# Editing a minibinder against a HEPN AbiU2-like protein

The target is a HEPN AbiU2-like domain-containing protein from Pseudomonadota, possibly one domain of a longer chain.

Target sequence: MNPDQRANLEAMVEALGKAMAQAWSYFYLLKGVHEGSKASPAVVQRFPWLLEQLWRGIFDALFAKVGTIIDSTGSTYSLPNLITLVRRYGDAELKTLLPEAEACLSEKSSPLAKIKNWRHFNIAHRTARGNEDAFYVDNKMNLKEIEGALEQLDEAINHLSWNVLSIHNDTKSAFEPLIDEGKALCLSASNGLGSTNK

Starting binder, 75 residues: SLKYEFDFYIYLKKTFAGMQGKTKEIVNLIDSAESKEDLLEKGQEIVDDAEGDIEESLARFTLAILRQEIDRVES

The two are predicted to dock like this:
Amino acid sequence: MNPDQRANLEAMVEALGKAMAQAWSYFYLLKGVHEGSKASPAVVQRFPWLLEQLWRGIFDALFAKVGTIIDSTGSTYSLPNLITLVRRYGDAELKTLLPEAEACLSEKSSPLAKIKNWRHFNIAHRTARGNEDAFYVDNKMNLKEIEGALEQLDEAINHLSWNVLSIHNDTKSAFEPLIDEGKALCLSASNGLGSTNK
Amino acid sequence: SLKYEFDFYIYLKKTFAGMQGKTKEIVNLIDSAESKEDLLEKGQEIVDDAEGDIEESLARFTLAILRQEIDRVES
């Protein structure tokens, strides 16, 4: 691997690490708002437009970010492109990490595959009609499944990051407190409503 | 303006309908419900029947939007 190939590999691993940090941030905010709004029904009654737009906006941002990681059509900095770089120019040690990364992309019914299907469905929905009800049944997800998908990606990317950059990115743990911020926002708003509803 | 604002909500749901299912069922109650109370009761049944956190959250927020819009128009 020459210096230019090494620099390209390092830039791609770094970009994927940053993308994972953003994906975890969106996921934790989504989870915090979900949980906080369930615990605080009065907030939902007072701010339903805000919550729908916020939650849908965060959800769309999360799926777009994960899509840039798992689908080469959206970004030059993607896991498929990283796999191609390692396969073409990587040393033997780096190549031993490929099976884990490839597994993220290969399972047809995995949560990552469902996220990919959602991106493709949005494109197909704009250009042609399909069976929308069957799509929703086949591709519905919950937050635990999305978390599992992010964990799988995070593991594969971090093994590569350690080998390429000598860095282990603990982005999952770093952004986990955003759950509590989302919950606290809802609780604080609910307490304010209780004071005015007397 | 009130009718226009209610039509705007329907436009938004149609424009951003990437998830059909329970959200679509709740919006359609505007056309079939006999009263505000009937809509809210049937809407809550749809929310309770939601499968998964994503569908449940969107259904809860959609029902609350409809409650708010009906209250605004009736006042």
């Amino acid at each position: 691997m020459n210096p230019d190939q090494r620099a390209n590999l390092e830039a791609m691993v770094e970009a994927l690490g940053k993308a994972m940090a953003q994906a975890w941030s969106y996921f934790y905010l989504l989870k915090g708002v979900h949980e906080g709004s369930k615990a605080s029904p009065a907030v939902v009654q007072r701010f339903p437009w805000l919550l729908e737009q916020l939650w849908r906006g965060i959800f769309d941002a999360l799926f777009a970010k994960v899509g840039t990681i798992i689908d080469s059509t959206g970004s030059t900095y993607s896991l498929p492109n990283l796999i191609t770089l390692v396969r073409r120019y990587g040393d033997a040690e780096l190549k031993t990490l490929l099976p884990e990364a490839e597994a993220c992309l290969s399972e047809k019914s995995s949560p990552l595959a469902k996220i990919k299907n959602w991106r493709h469905f949005n494109i197909a929905h704009r250009t042609a009609r399909g069976n929308e009800d069957a799509f929703y049944v086949d591709n519905k997800m919950n937050l635990k499944e999305i978390e599992g998908a992010l964990e799988q990606l995070d593991e594969a990317i971090n093994h590569l990051s350690w080998n390429v950059l000598s860095i282990h990115n603990d982005t999952k743990s770093a952004f986990e407190p955003l759950i509590d911020e989302g919950k606290a926002l809802c609780l604080s708003a609910s307490n304010g409503l209780g004071s005015t509803n007397k | 303006s009130l009718k226009y604002e209610f039509d705007f909500y329907i436009y938004l749901k149609k424009t951003f309908a990437g998830m059909q299912g329970k959200t679509k069922e709740i919006v359609n109650l505007i056309d079939s419900a006999e009263s505000k109370e009937d809509l809210l009761e049937k809407g809550q049944e749809i929310v309770d029947d939601a499968e998964g956190d994503i569908e449940e959250s969107l259904a809860r927020f959609t029902l609350a939007i409809l409650r708010q819009e009906i209250d605004r128009v009736e006042s």

The site is mostly helical, with the target's Trp49 and Trp55 among its aromatic residues and a loop spanning Lys140 to Asn142. The binder meets it with helix 1, helix 4 and nearby loops. Each candidate edits the incumbent, the best design so far. All structures and outcomes here are computed predictions, not measurements.

## 1. I54A + E56K + S57R

Predicted binding deteriorates sharply after I54A + E56K + S57R. No reliable pose emerges, so only the old contacts offer clues. Alanine strips most of binder Ile54's reach toward target Trp55, Phe59 and Ile146. The binder's Lys56 reverses a charge that paired with target Lys38, and arginine may crowd the spot where binder Ser57 hydrogen-bonds to target His34. Any of these could be responsible.

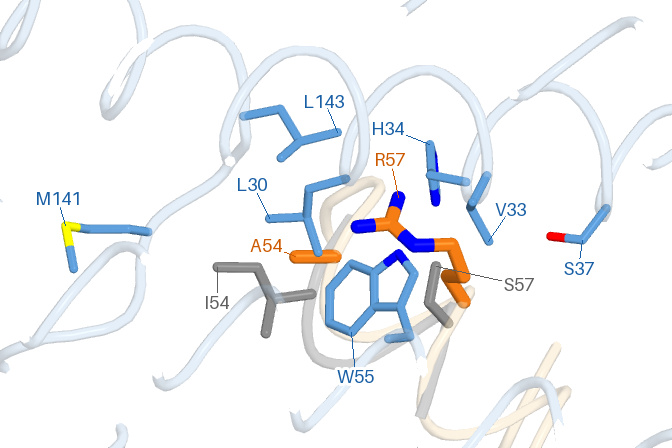
I54A and S57R overlaid on the incumbent's pose near target His34 and Trp55, with old side chains gray, new ones orange and target residues blue. Here and below, any dashes link polar atoms that lie close in one sampled model; the discussion ignores those that don't recur across predictions.

## 2. E56Y + I65L + Q68D

The E56Y + I65L + Q68D variant is predicted to bind less avidly than the incumbent. Again the placement is uncertain. Tyrosine cannot keep the salt bridge to target Lys38, while the other edits alter helix 4 where it covers target Pro48, Trp49 and Glu52. Their effects cannot be separated.

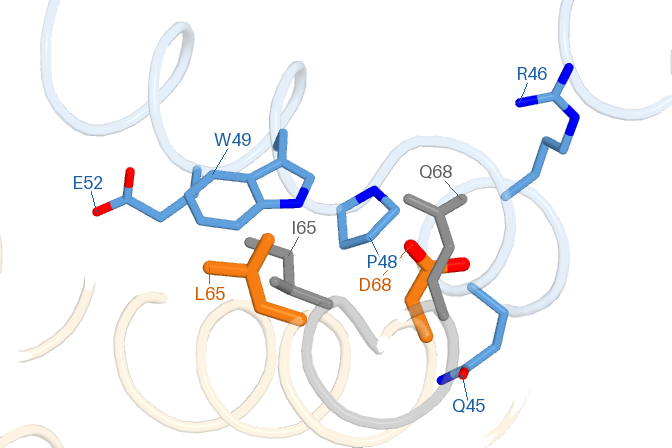
I65L and Q68D beside target Pro48, Trp49 and Glu52.

## 3. G52L + I54L + E56F

Next to the incumbent, G52L + I54L + E56F is predicted to bind about equally well. In the binder's loop, Leu52 adds contact with target Lys140 and Asn142, and Leu54 keeps target Trp55 but trades Phe59 and Ile146 for Asn142 and Leu143. Binder Phe56 rests against target Lys38. Salt bridges to target Lys38 and Lys140 disappear, perhaps offset by the new packing.

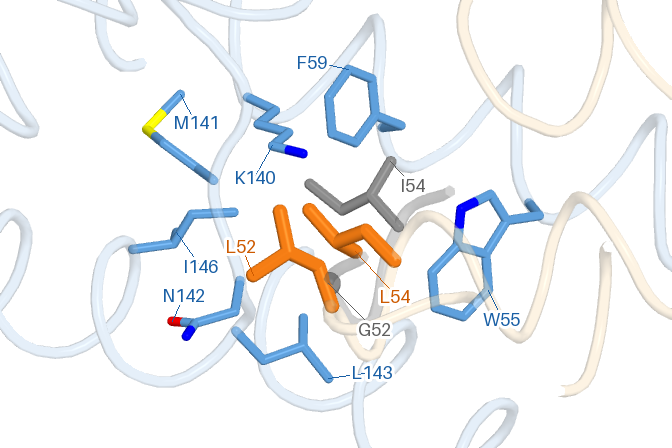
I54L and G52L near target Trp55 and the Lys140 to Leu143 stretch.

## 4. L12F

Relative to the incumbent, L12F makes the modelled interaction neither stronger nor weaker. Binder Leu12, in helix 1, leans on target Trp49, whereas phenylalanine finds no consistent partner. That particular contact appears dispensable.

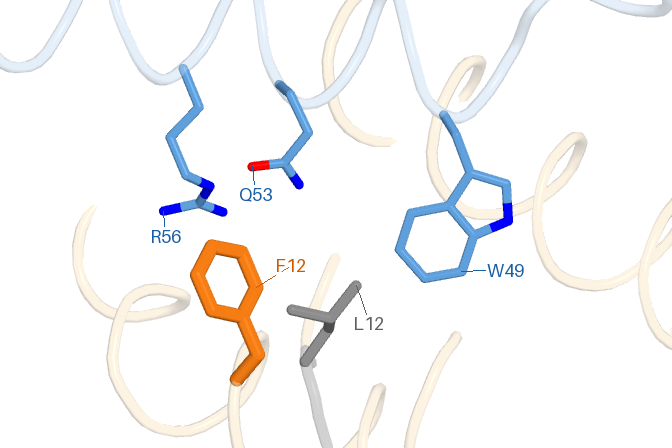
L12F near target Trp49, Gln53 and Arg56.

## 5. I54F

I54F is expected to leave the complex about as stable. The binder's new ring keeps target Trp55 and Phe59, exchanges Ile146 for Trp118, and comes with a backbone hydrogen bond to Trp55. This hydrophobic patch seems to accept extra bulk without rewarding it.

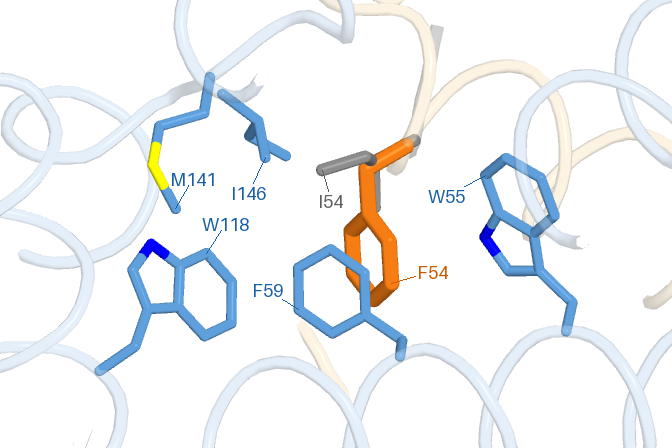
I54F among target Trp55, Phe59 and Trp118.

## 6. L58N

Predicted binding improves greatly after L58N. The binder's Leu58, in helix 4, simply lies against target Trp55, but asparagine hydrogen-bonds to it. Binder Glu55 also picks up a hydrogen bond to target Tyr136 and a salt bridge to Lys140, although some contacts elsewhere fade. A compact polar group probably suits this spot better than a purely greasy one. This candidate becomes the incumbent.

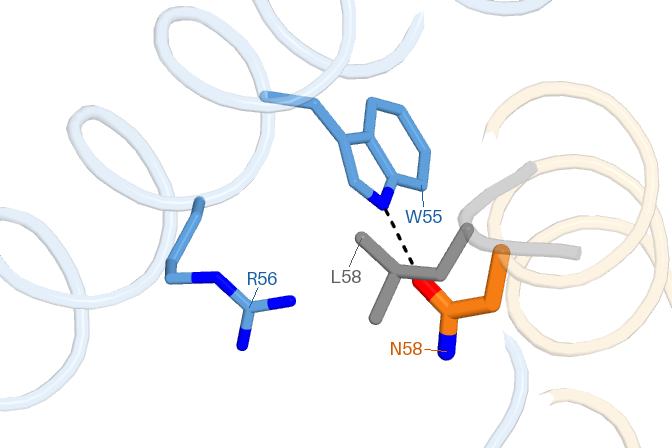
L58N beside target Trp55 and Arg56.

## 7. S57V + N58Y + R60D

The S57V + N58Y + R60D variant is expected to bind less avidly than the incumbent. Binder Tyr58 still hydrogen-bonds to target Trp55, so that bond alone is no guarantee. Binder Val57 touches target His34 without serine's hydrogen bond, and binder Asp60 gives up arginine's contacts with target Ser37 and Lys38. Lost polar contacts or tyrosine's bulk could explain the decline.

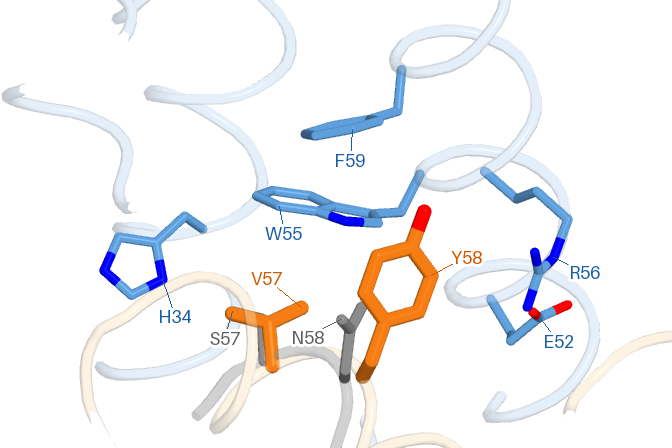
N58Y and S57V near target His34, Trp55 and Arg56.

## 8. D53M + E55K + R67Y

Next to the incumbent, D53M + E55K + R67Y is predicted to bind far worse. It has no dependable pose. Methionine removes the side-chain hydrogen bond from binder Asp53 to the backbone of target Leu143, and binder Lys55 puts a positive charge where glutamate paired with target Lys140. Both are plausible causes, though tyrosine replacing the arginine beside target Gln45 may contribute.

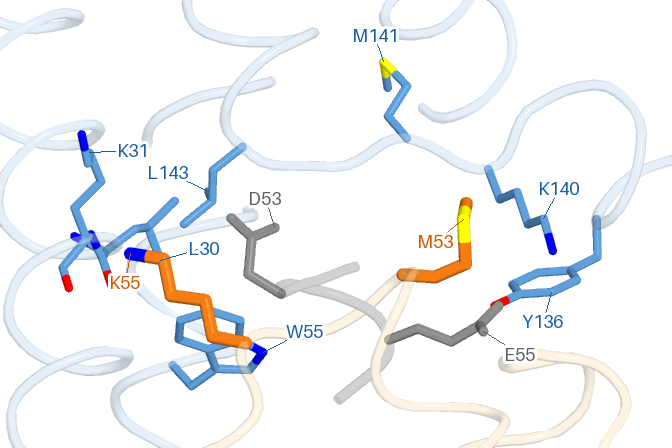
D53M and E55K overlaid on the incumbent's pose near target Tyr136, Lys140 and Leu143.

## 9. R67K

Relative to the incumbent, R67K makes the predicted interaction neither stronger nor weaker. Lysine keeps the positive charge in helix 4 but only grazes target Gln45, which arginine lies against. That contact apparently matters little.

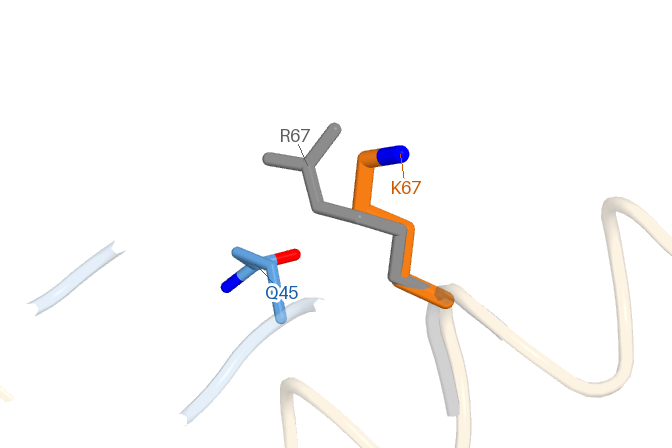
R67K beside target Gln45.

## 10. E51D + I54V + F61L

E51D + I54V + F61L is expected to leave the complex's strength essentially unchanged. Each edit shrinks a side chain while preserving its character. Binder Asp51 retains the salt bridge to target Lys140, and binder Val54 still reaches target Trp55 and Phe59. Binder Leu61 loses target Ser37 but keeps Val44, Leu51, Glu52 and Trp55.

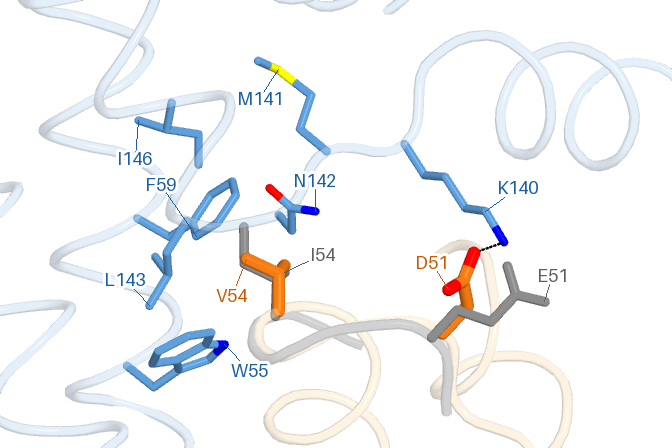
I54V and E51D near target Trp55, Phe59 and Lys140.

## 11. T15S

Predicted binding remains comparable after T15S. Both threonine and serine in the binder's helix 1 touch target Trp49, so the extra methyl group seems unnecessary.

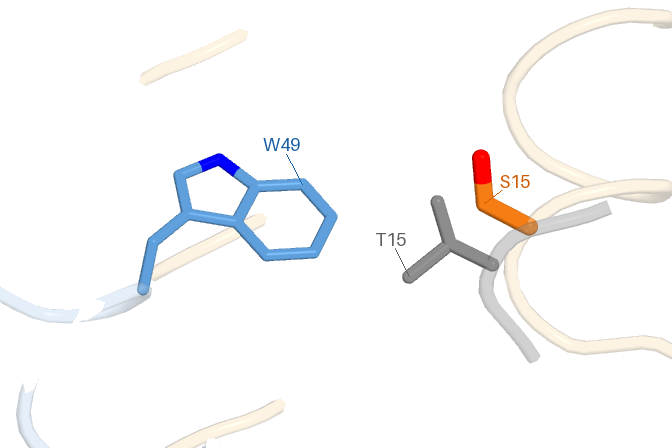
T15S beside target Trp49.

## 12. G21P

The G21P variant is predicted to bind less avidly than the incumbent. Proline makes fuller contact with target Tyr136 than glycine does, but binder Glu55 loses its hydrogen bond to that tyrosine. Proline also restricts the backbone, which may not suit this binder loop.

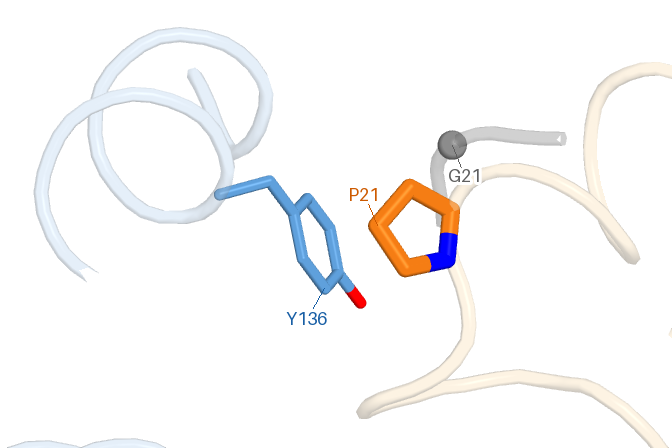
G21P beside target Tyr136.

## 13. A50N + I65M + R67K

Next to the incumbent, A50N + I65M + R67K is predicted to bind better. In helix 3, where alanine had no steady partner, binder Asn50 hydrogen-bonds to target Lys140. Binder Met65 covers the same target Pro48, Trp49 and Glu52 as isoleucine. Binder Glu51 switches its salt bridge from target Lys140 to Lys38, and binder Gly52 gains a backbone hydrogen bond with target Leu143.

R67K was neutral alone, which points toward the other two edits without distinguishing them. All three carry forward in the new incumbent.

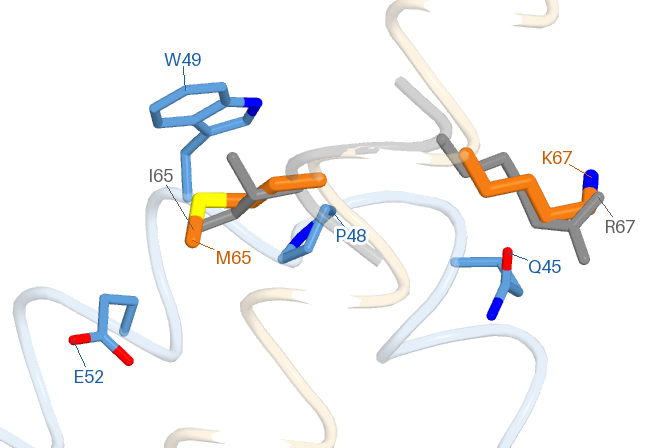
I65M and R67K near target Gln45, Pro48, Trp49 and Glu52.

## 14. E55P

Relative to the incumbent, E55P makes the modelled interaction much weaker. Binder Glu55, at the start of helix 4, rests on target Tyr136, while proline has no lasting contact. The pose shifts, breaking the hydrogen bonds from binder Asn50 to target Lys140 and from binder Gly52 to target Leu143. Proline's rigid backbone may disturb the preceding loop as well as removing a useful side chain.

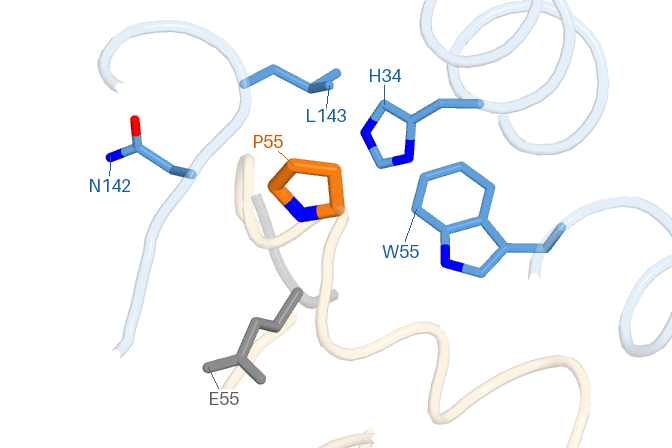
E55P near target His34, Trp55 and Leu143, with the old binder laid onto the new pose.

## 15. Q20V + D53T + S57M

Q20V + D53T + S57M is expected to weaken the complex. Binder Val20 cannot make glutamine's hydrogen bonds to target Glu132 and Tyr136. Binder Thr53 loses the salt bridge to target Lys140, and binder Met57 loses the hydrogen bond to target His34. All three still touch the target, suggesting that packing does not make up for these polar partnerships.

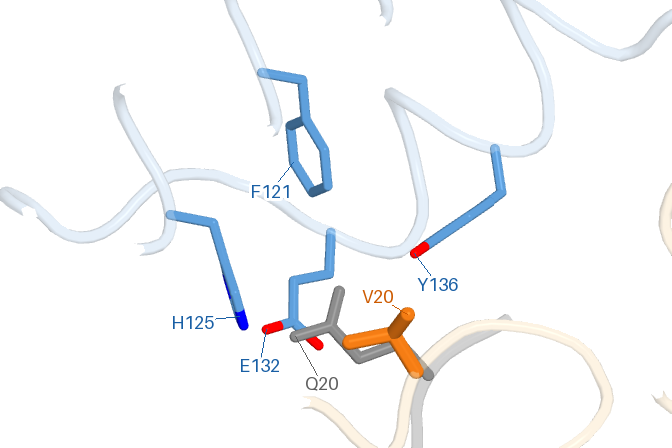
Q20V among target His125, Glu132 and Tyr136.

## 16. E69L

Predicted binding deteriorates after E69L. Leucine, late in the binder's helix 4, settles against target Trp49, which glutamate only brushes. The distant hydrogen bond from binder Asn50 to target Lys140 disappears, but other contacts form, and these changes do not clearly explain the result.

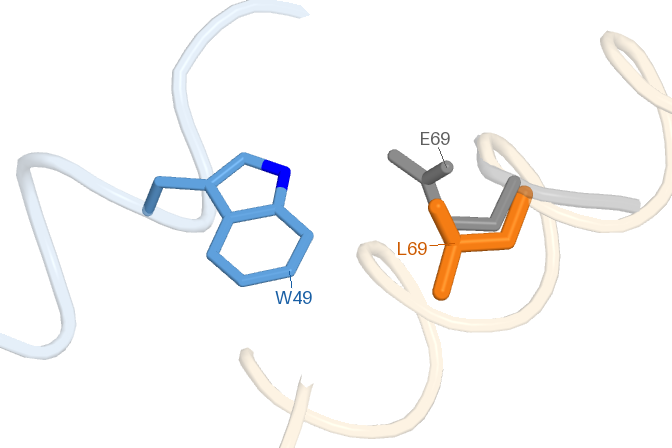
E69L beside target Trp49.

## What this target wants

The best design is candidate 13, carrying A50N + L58N + I65M + R67K, and it is predicted to bind far better than the starting binder.

Final sequence: SLKYEFDFYIYLKKTFAGMQGKTKEIVNLIDSAESKEDLLEKGQEIVDDNEGDIEESNARFTLAMLKQEIDRVES

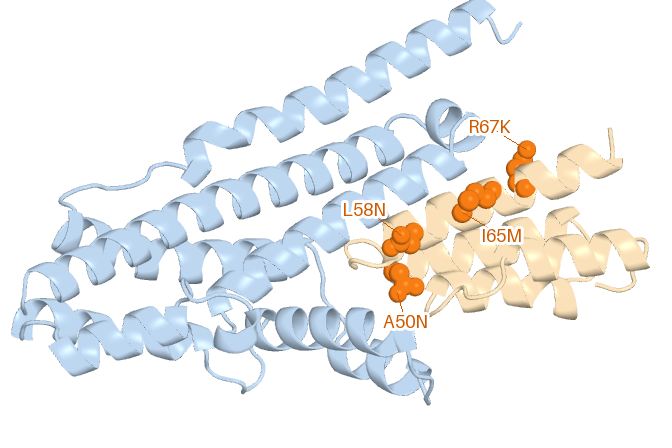
The final complex, with the target pale blue, the binder pale orange and side chains that differ from the start as orange spheres.

The predictions favor a hydrophobic face on helix 4 and its preceding loop, interspersed with well-placed polar groups. Binder position 54 meets the patch around target Phe59 and accommodates isoleucine, leucine, valine or phenylalanine. Binder position 61 takes phenylalanine or leucine against target Val44, Leu51 and Trp55, and binder Met65 covers target Pro48 and Trp49.

The clearest single preference is asparagine at binder position 58, which in the final model hydrogen-bonds to target Glu52 and Trp55. Other polar pairings look worth keeping, although they were tested only in combination: binder Ser57 with target His34, binder Gln20 with target Glu132 and Tyr136, and binder Asn50 with target Lys140. The binder's acidic residues at 51, 53 and 56 complement target Lys38 and Lys140.

Binder positions 12, 15 and 67 tolerate the conservative edits tried. The predictions argue against proline at binder positions 21 and 55, leucine at 69 and, less certainly, positive charges at 55 to 57. Extra hydrophobic contact alone does not reliably improve predicted binding.